Replacing residues in a minibinder against a clostridial zinc-dependent protease

The binder covered a stretch of beta strand near the start of a zinc-dependent protease from Clostridia, along with an adjoining helix and a small patch farther along the chain. The binder itself was a miniprotein of 77 residues.

Target sequence: MLFNSKVEVLMQEDTVVVYISQGLSEESRKQAIKEALIKLYRQRFAEIVKERIEKYSLQLKVAPCKVVIKDQKTRWGSCSKKGNINLNWRLVMAPIDIIDYVVVHELCHLKFMNHSKDFWNLVKSILPNYTEGREWLKVNGNRLGI

Starting binder: SDEEIRKLVKKIIELLANKKAINLIVVIDEKIKILFQSKSISKDGPKFKILELNVKNKTYEEVLKEVRESIEEFLKQ

Backbone model:
Amino acid sequence: MLFNSKVEVLMQEDTVVVYISQGLSEESRKQAIKEALIKLYRQRFAEIVKERIEKYSLQLKVAPCKVVIKDQKTRWGSCSKKGNINLNWRLVMAPIDIIDYVVVHELCHLKFMNHSKDFWNLVKSILPNYTEGREWLKVNGNRLGI
Amino acid sequence: SDEEIRKLVKKIIELLANKKAINLIVVIDEKIKILFQSKSISKDGPKFKILELNVKNKTYEEVLKEVRESIEEFLKQ
Repeated sequence: MLFNSKVEVLMQEDTVVVYISQGLSEESRKQAIKEALIKLYRQRFAEIVKERIEKYSLQLKVAPCKVVIKDQKTRWGSCSKKGNINLNWRLVMAPIDIIDYVVVHELCHLKFMNHSKDFWNLVKSILPNYTEGREWLKVNGNRLGI
Repeated sequence: SDEEIRKLVKKIIELLANKKAINLIVVIDEKIKILFQSKSISKDGPKFKILELNVKNKTYEEVLKEVRESIEEFLKQ
């Protein structure tokens, strides 16, 4: 019997495999599965974000310094004064229009750091229905995540 | 045996390769659970499907057939 053979995680291409031995408690098993799911979701979200950031950066004629996938429980995104954009991986579970709202919102901070009239006019110029995305997150955001 | 199950899982991974899904495979003894998640972007968010298998009394070919059918059903959504 191998004392350390309770959980083995393998990654191959678009598949994560978790082997769980008989000796693992139900709580530890649930945690191991949860961690594997988060890893899979973060990988998928990174792919989506790359595509959406490229698309909207071209439209807005901006370039973020870098884009980071984060595990933040209190916000969906942020933009630093240096132009670093952070996006919450839990957004992977939202409709694409909602992901686009957050992406555009943070990219617009590269031009307007405050939520001024000019900031919202820029957001609206890209996403005329942006208020639907904002409302969707207010109502449904607490359901995003594992 | 453990080695036979790992060989089966390897074949499952090969079968799922190049599909338009992201997969999680959980193996506990002779039970295999597969979560398929769509790679396609949609207005409703990501789609997913769960397949649960107990392979104790199944041939290799029977398991691979179930997986193939399940992923095909999922991708038709």

All structures and outcomes here were computed, and none was confirmed by experiment.

In the starting model, the binder's first strand, positions 22 to 28, paired through backbone hydrogen bonds with target D14 to I20. Its first helix lay across target V17 and Y19, while its second strand and the following loop reached toward target Y41, R44 and V92 to I96. Each variant was made from, and compared with, the best design so far, called the parent sequence. Replacements always refer to binder positions.

The first variant tried R to D at position 6, V to Y at 27, I to V at 28 and D to M at 29; binding dropped sharply, per the model. No reliable complex emerged. In the parent, binder R6 formed a salt bridge with target E8, which aspartate would be expected to repel. Tyrosine also added bulk beside target Y19, and methionine could not repeat the hydrogen bond from position 29 to target Q22. Their separate costs were unknown.

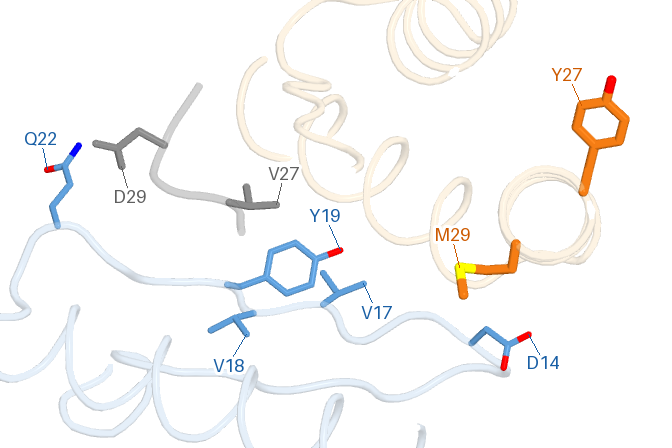
D to M at 29 and V to Y at 27, laid onto the parent's pose near target V17, Y19 and Q22, with old side chains gray, new ones orange and target residues blue. Each close-up shows one of several predicted models, with close polar atoms joined by dashes; the description keeps to bonds found in a majority of the models.

The variant with V to D at position 9, L to M at 24, I to P at 25 and D to Y at 29 was expected to bind far less avidly than the parent sequence. The model could not place it with confidence. Binder I25 had made backbone hydrogen bonds with target V16 and V18, and proline lacks the amide hydrogen such pairing needs. Aspartate also put a charge where valine had rested against target V17 and Y19. Either could have been damaging.

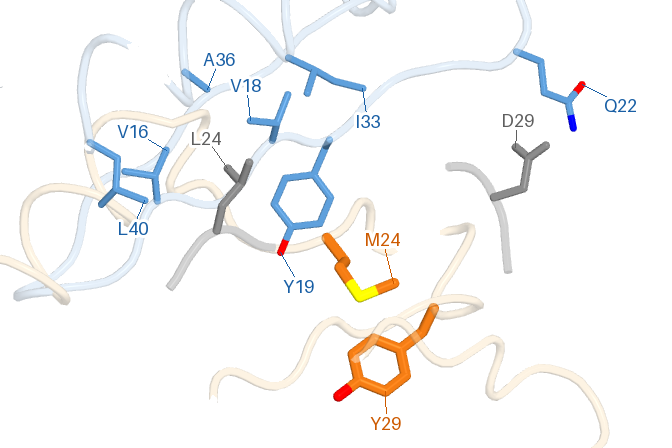
D to Y at 29 and L to M at 24, laid onto the parent's pose near target V16, Q22 and L40.

Against the parent sequence, K to W at position 39 with P to I at 46 likely lost on predicted binding. Tryptophan lay against target R44 but gave up lysine's salt bridge with target D14 and its backbone hydrogen bond to target R44. Isoleucine kept contact with target M93 and lost target V92. Binder I41 and S42 also let go of target I96, suggesting that the loop as a whole had been disturbed.

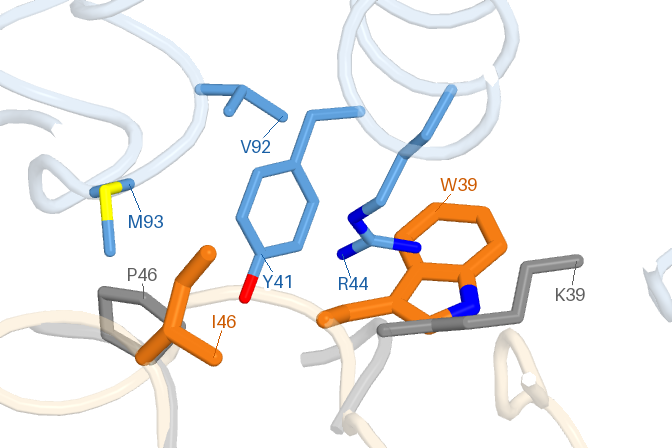
K to W at 39 and P to I at 46, with the old binder laid onto the new pose near target Y41, R44, V92 and M93.

With I to K at position 22, N to H at 23, L to M at 24 and V to Y at 26, the binder's hold was predicted to loosen greatly. No dependable pose remained to inspect. Binder I22, L24 and V26 had formed a hydrophobic row against target L40, L37 and I33, and lysine would have brought a positive charge close to target R44, a possible source of trouble.

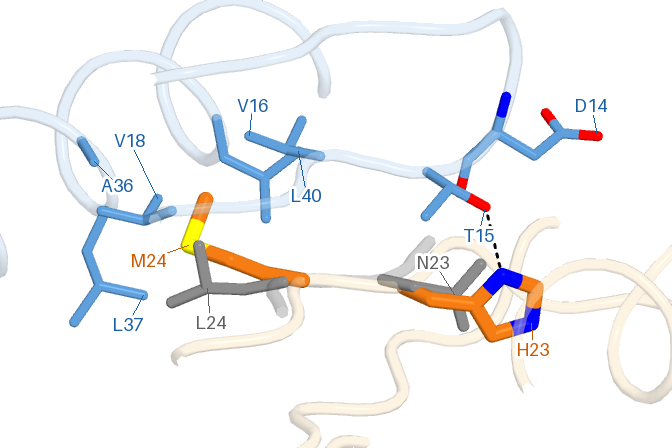
N to H at 23 and L to M at 24, near target D14, T15, V16 and L37.

Replacing V with E at position 27 and I with S at 28 was predicted to leave binding about unchanged. Glutamate retained the backbone hydrogen bonds with target V18 and I20 and still leaned on target Y19. Serine exchanged hydrophobic contact with target I20 for a hydrogen bond to target R29, while binder D29 no longer nestled against target Q22. This end of the strand apparently tolerated polar side chains while its pairing survived.

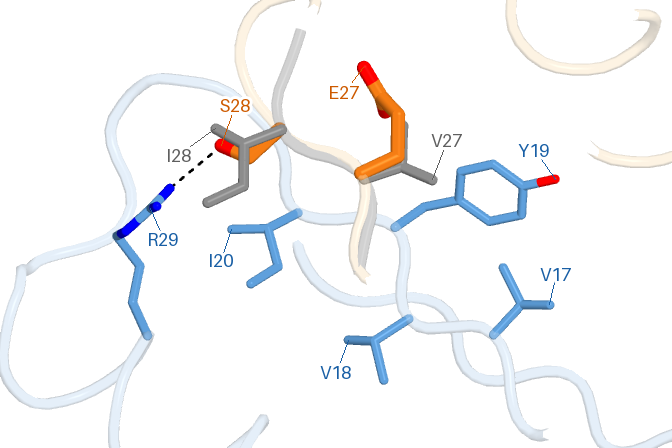
V to E at 27 and I to S at 28, near target Y19, I20 and R29.

With R to Y at position 6, D to E at 29, G to E at 45 and P to H at 46 in place, the binder plausibly bound much worse, by prediction. Its placement was uncertain. Tyrosine could not form a salt bridge with target E8, and the loop replacements put polar groups beside the nonpolar patch of target V92 to P95.

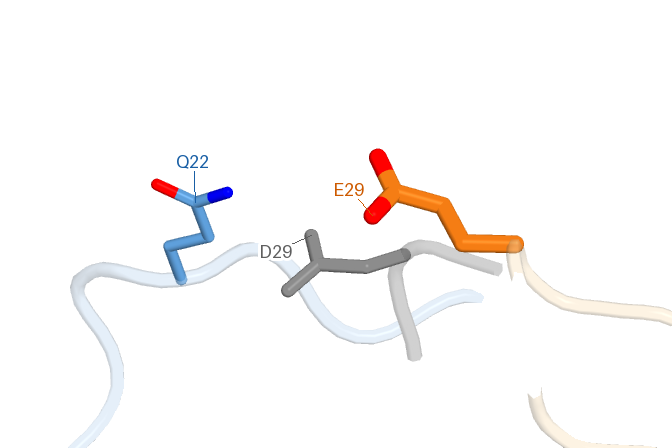
D to E at 29, laid onto the parent's pose beside target Q22.

Another variant tried R to K at position 6 and V to A at 27; modelled binding fell steeply. No trustworthy pose was found, although both replacements looked mild. Lysine keeps the charge but lacks arginine's reach and flat guanidinium group, which may have suited target E8 and Y19. Alanine offers target Y19 less surface and favors strands less than valine does.

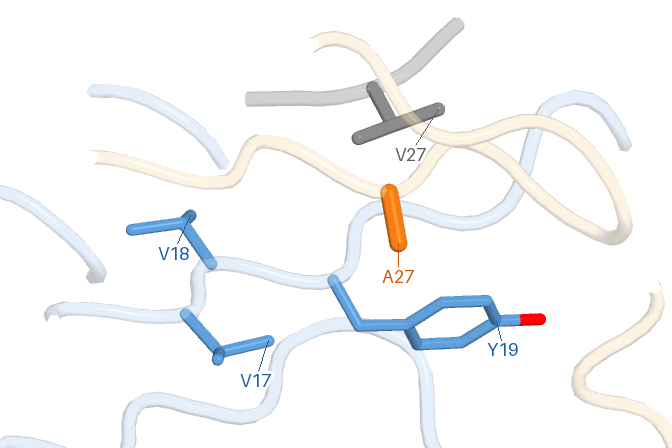
V to A at 27, near target V17, V18 and Y19.

The variant carrying N to I at position 23, I to V at 25, V to A at 27 and L to F at 35 was expected to bind much less avidly than its parent. The backbone pairing persisted, but position 23 lost its hydrogen bond to target T15, and the shorter valine at 25 no longer reached that residue. Phenylalanine found no stable partner where leucine had grazed target L37. Strand pairing alone seemed insufficient without well-fitted side chains.

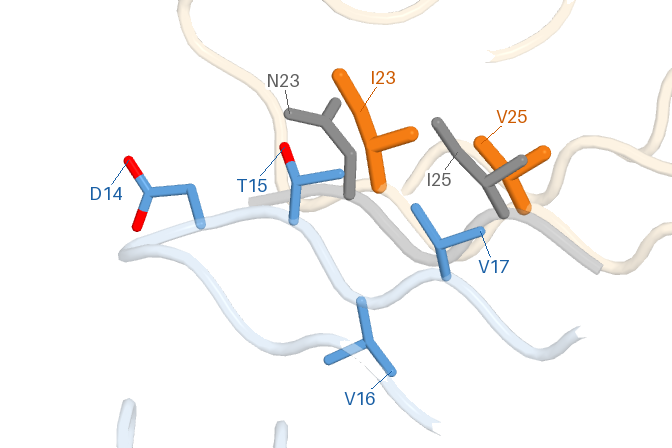
N to I at 23 and I to V at 25, along target D14 to V17.

Against the parent sequence, R to V at position 6 with I to K at 22 likely lost heavily on predicted binding. The model settled on no credible arrangement. Valine could not bridge to target E8, and lysine replaced a hydrophobic side chain seated among target D14, L40 and R44. Both positions had been altered in earlier setbacks, but neither alone.

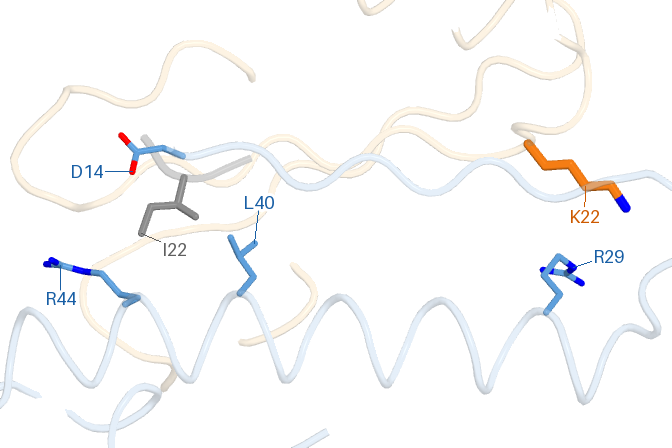
I to K at 22, laid onto the parent's pose near target D14, L40 and R44.

Given R to S at position 6 and I to L at 28, the binder's hold was predicted to loosen. Serine lost the salt bridge with target E8 and only brushed target Y19. Leucine extended its contacts from target I20 to S21 and Q22, and binder Q37 gained a hydrogen bond to target Y41. Those gains apparently did not offset the losses, which included binder V9 against target Y19 and the backbone bond from binder S42 to target I96.

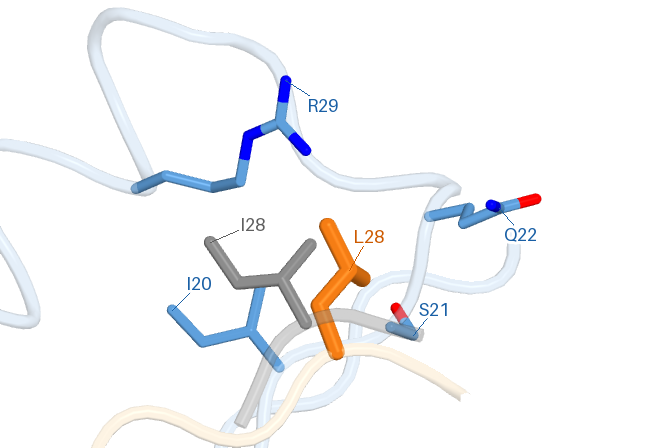
I to L at 28, near target I20, S21, Q22 and R29.

N to H at position 23, by itself, was predicted to leave the binder about as good as its parent. Histidine reproduced asparagine's backbone bonds with target D14 and V16 and its hydrogen bond to target T15, with only small shifts elsewhere. It was therefore unlikely to have been the main problem in the earlier variant that also altered positions 22, 24 and 26.

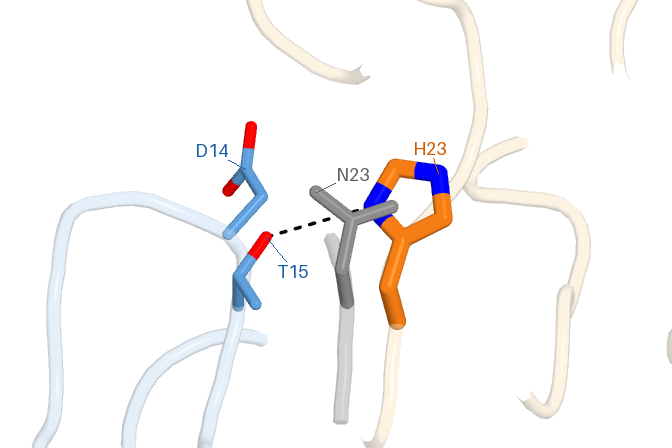
N to H at 23, beside target D14 and T15.

With N to G at position 23 in place, the binder plausibly bound better, according to the model. Glycine kept the backbone bond with target V16, lost that with target D14, and bonded to target T15 through its backbone. Binder I13 gained contact with target E13 and T15, although binder V9 left target Y19 and binder Q37 drew back from target Y41. Removing the side chain may have let the helix settle closer to the target's strand. This variant became the parent sequence.

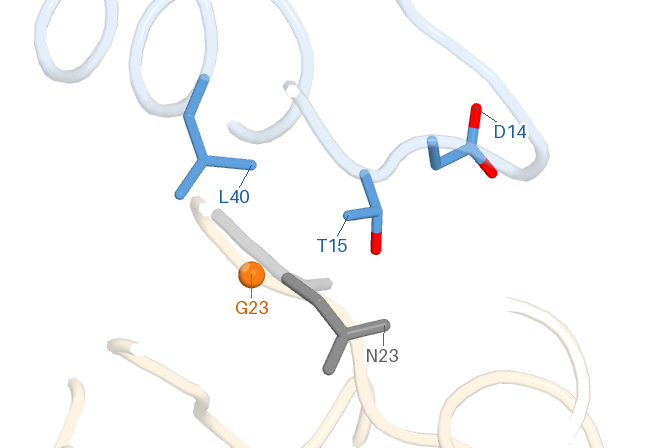
N to G at 23, near target D14, T15 and L40.

The next variant tried V to W at position 9; binding dropped sharply, per the model. Tryptophan retained contact with target V17 and added target L10, while binder D2 gained a hydrogen bond to target Y19. These added contacts did not explain the loss. The large ring may have strained the fit of the helix over the target's strands.

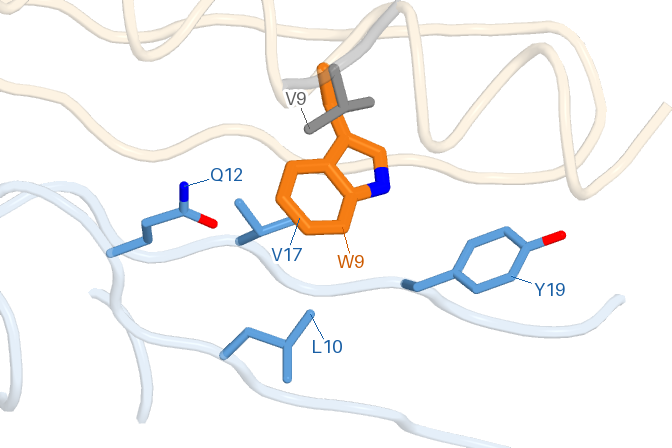
V to W at 9, near target L10, Q12, V17 and Y19.

The variant with R to G at position 6 and L to E at 35 was expected to bind far less avidly than the parent sequence. Glycine, which also tends to destabilize helices, kept none of arginine's contacts with target E8 and Y19. Glutamate made a hydrogen bond to target Y41, but binder G23 lost its bond to target T15. The new polar contact evidently did not compensate.

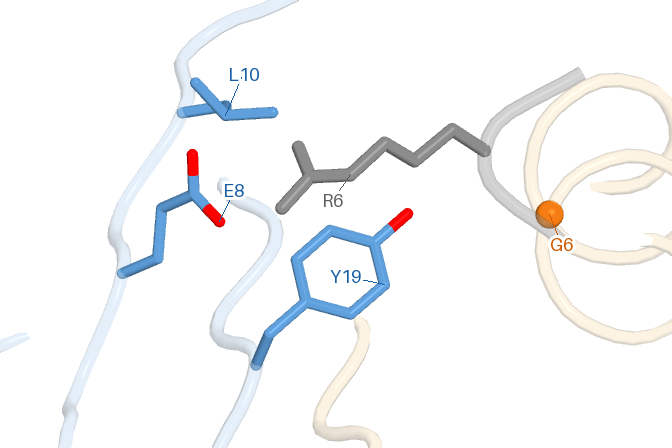
R to G at 6, near target E8, L10 and Y19.

Against the parent sequence, R to G at position 6, I to Y at 25, L to V at 35 and F to Y at 48 likely lost by a wide margin on predicted binding. The complex was too uncertain to interpret. Besides the missing arginine, tyrosine may have crowded the space where isoleucine met target T15 and V17. Positions 35 and 48 had made only glancing contact.

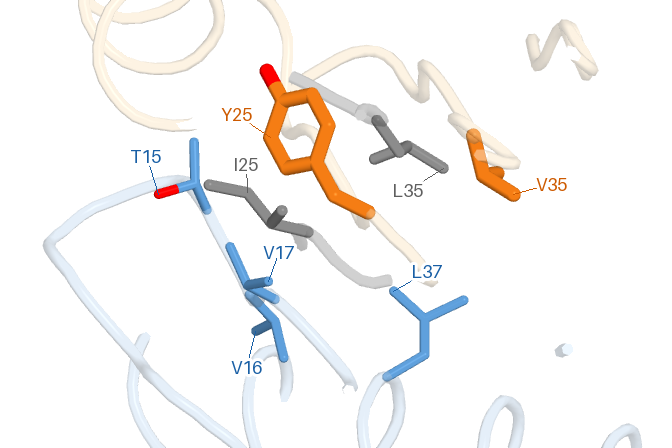
I to Y at 25 and L to V at 35, near target T15, V16, V17 and L37.

With I to V at position 28 and Q to M at 37, the binder's hold was predicted to tighten. Valine stayed against target I20 but left target R29. Methionine lay against target Y41, which glutamine had only skimmed, and its flexible nonpolar chain probably suited the aromatic ring. Binder A17 also reached target E13, and binder D29 formed a hydrogen bond to target Q22. Neither replacement was tested alone, and both passed into the new parent sequence.

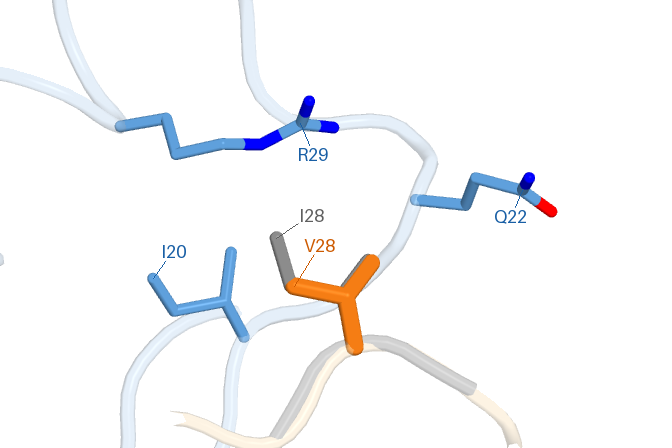
I to V at 28, near target I20, Q22 and R29.

S to A at position 38 was predicted to leave binding essentially as it was. Serine had scarcely met target R44, whereas the variant bonded to it through the backbone at binder positions 38 and 40. The hydroxyl seemed dispensable, but the added bonds brought no clear benefit, and the parent was kept.

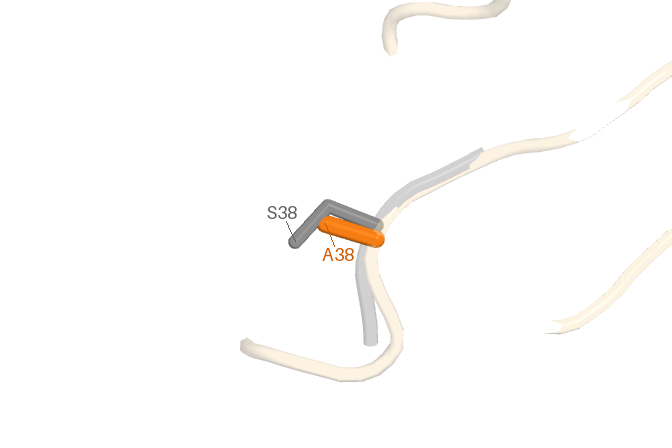
S to A at 38, with no target residue close enough to be drawn.

With D to G at position 29, S to K at 40, I to P at 41 and P to L at 46 in place, the binder plausibly bound better, by prediction. Leucine left target V92 but lay against target Y41, R44 and M93, and formed a backbone hydrogen bond with the last, perhaps because it restored the amide hydrogen that proline lacks. Proline at 41 kept target I96 and added target I48. Glycine surrendered the bond to target Q22, and lysine remained peripheral. Isoleucine at 46 had accompanied a loss earlier, though alongside tryptophan at 39, so no single replacement could be credited. All four were carried forward.

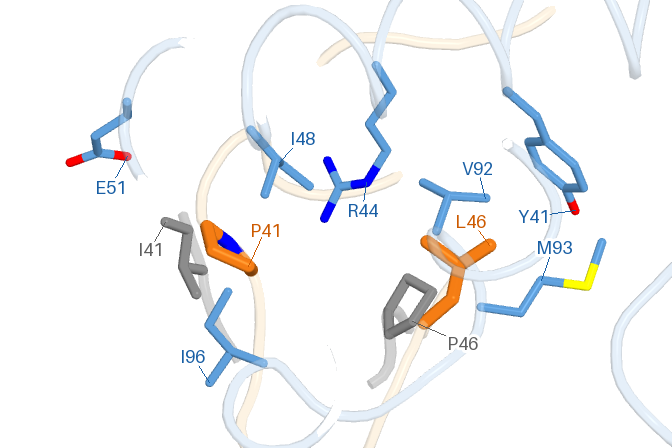
P to L at 46 and I to P at 41, near target Y41, R44, I48, M93 and I96.

That variant was the best overall, with a confidently modelled interface and far better predicted binding than the start. It carried G23, V28, G29, M37, K40, P41 and L46.

Final binder: SDEEIRKLVKKIIELLANKKAIGLIVVVGEKIKILFMSKKPSKDGLKFKILELNVKNKTYEEVLKEVRESIEEFLKQ

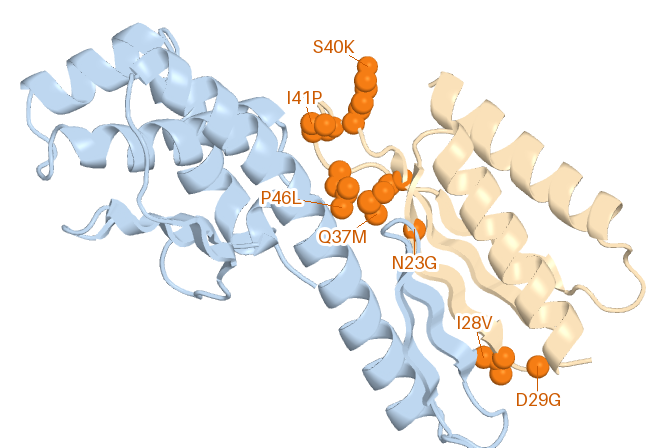
The whole final complex, with the target pale blue, the binder pale orange and side chains that differ from the start as orange spheres.

Overall, the predictions favored a binder strand paired with target V16, V18 and I20, with aliphatic side chains at binder positions 22, 24, 25 and 26 and glycine at 23. Position 27 accepted valine or, alongside serine at 28, glutamate. On the helix, they favored a compact hydrophobic residue at 9 over target V17, and arginine at 6 facing target E8 and Y19; every variant lacking that arginine fared worse, although each carried other replacements. Beyond the first strand, they favored keeping lysine at 39 for target D14 and placing nonpolar residues at 37, 41 and 46 against target Y41, I48, M93 and I96. The clearest thing to avoid was tryptophan at 9. Lysine at 22, proline or tyrosine at 25, alanine at 27 and tryptophan at 39 were also suspect, on evidence from combined replacements only.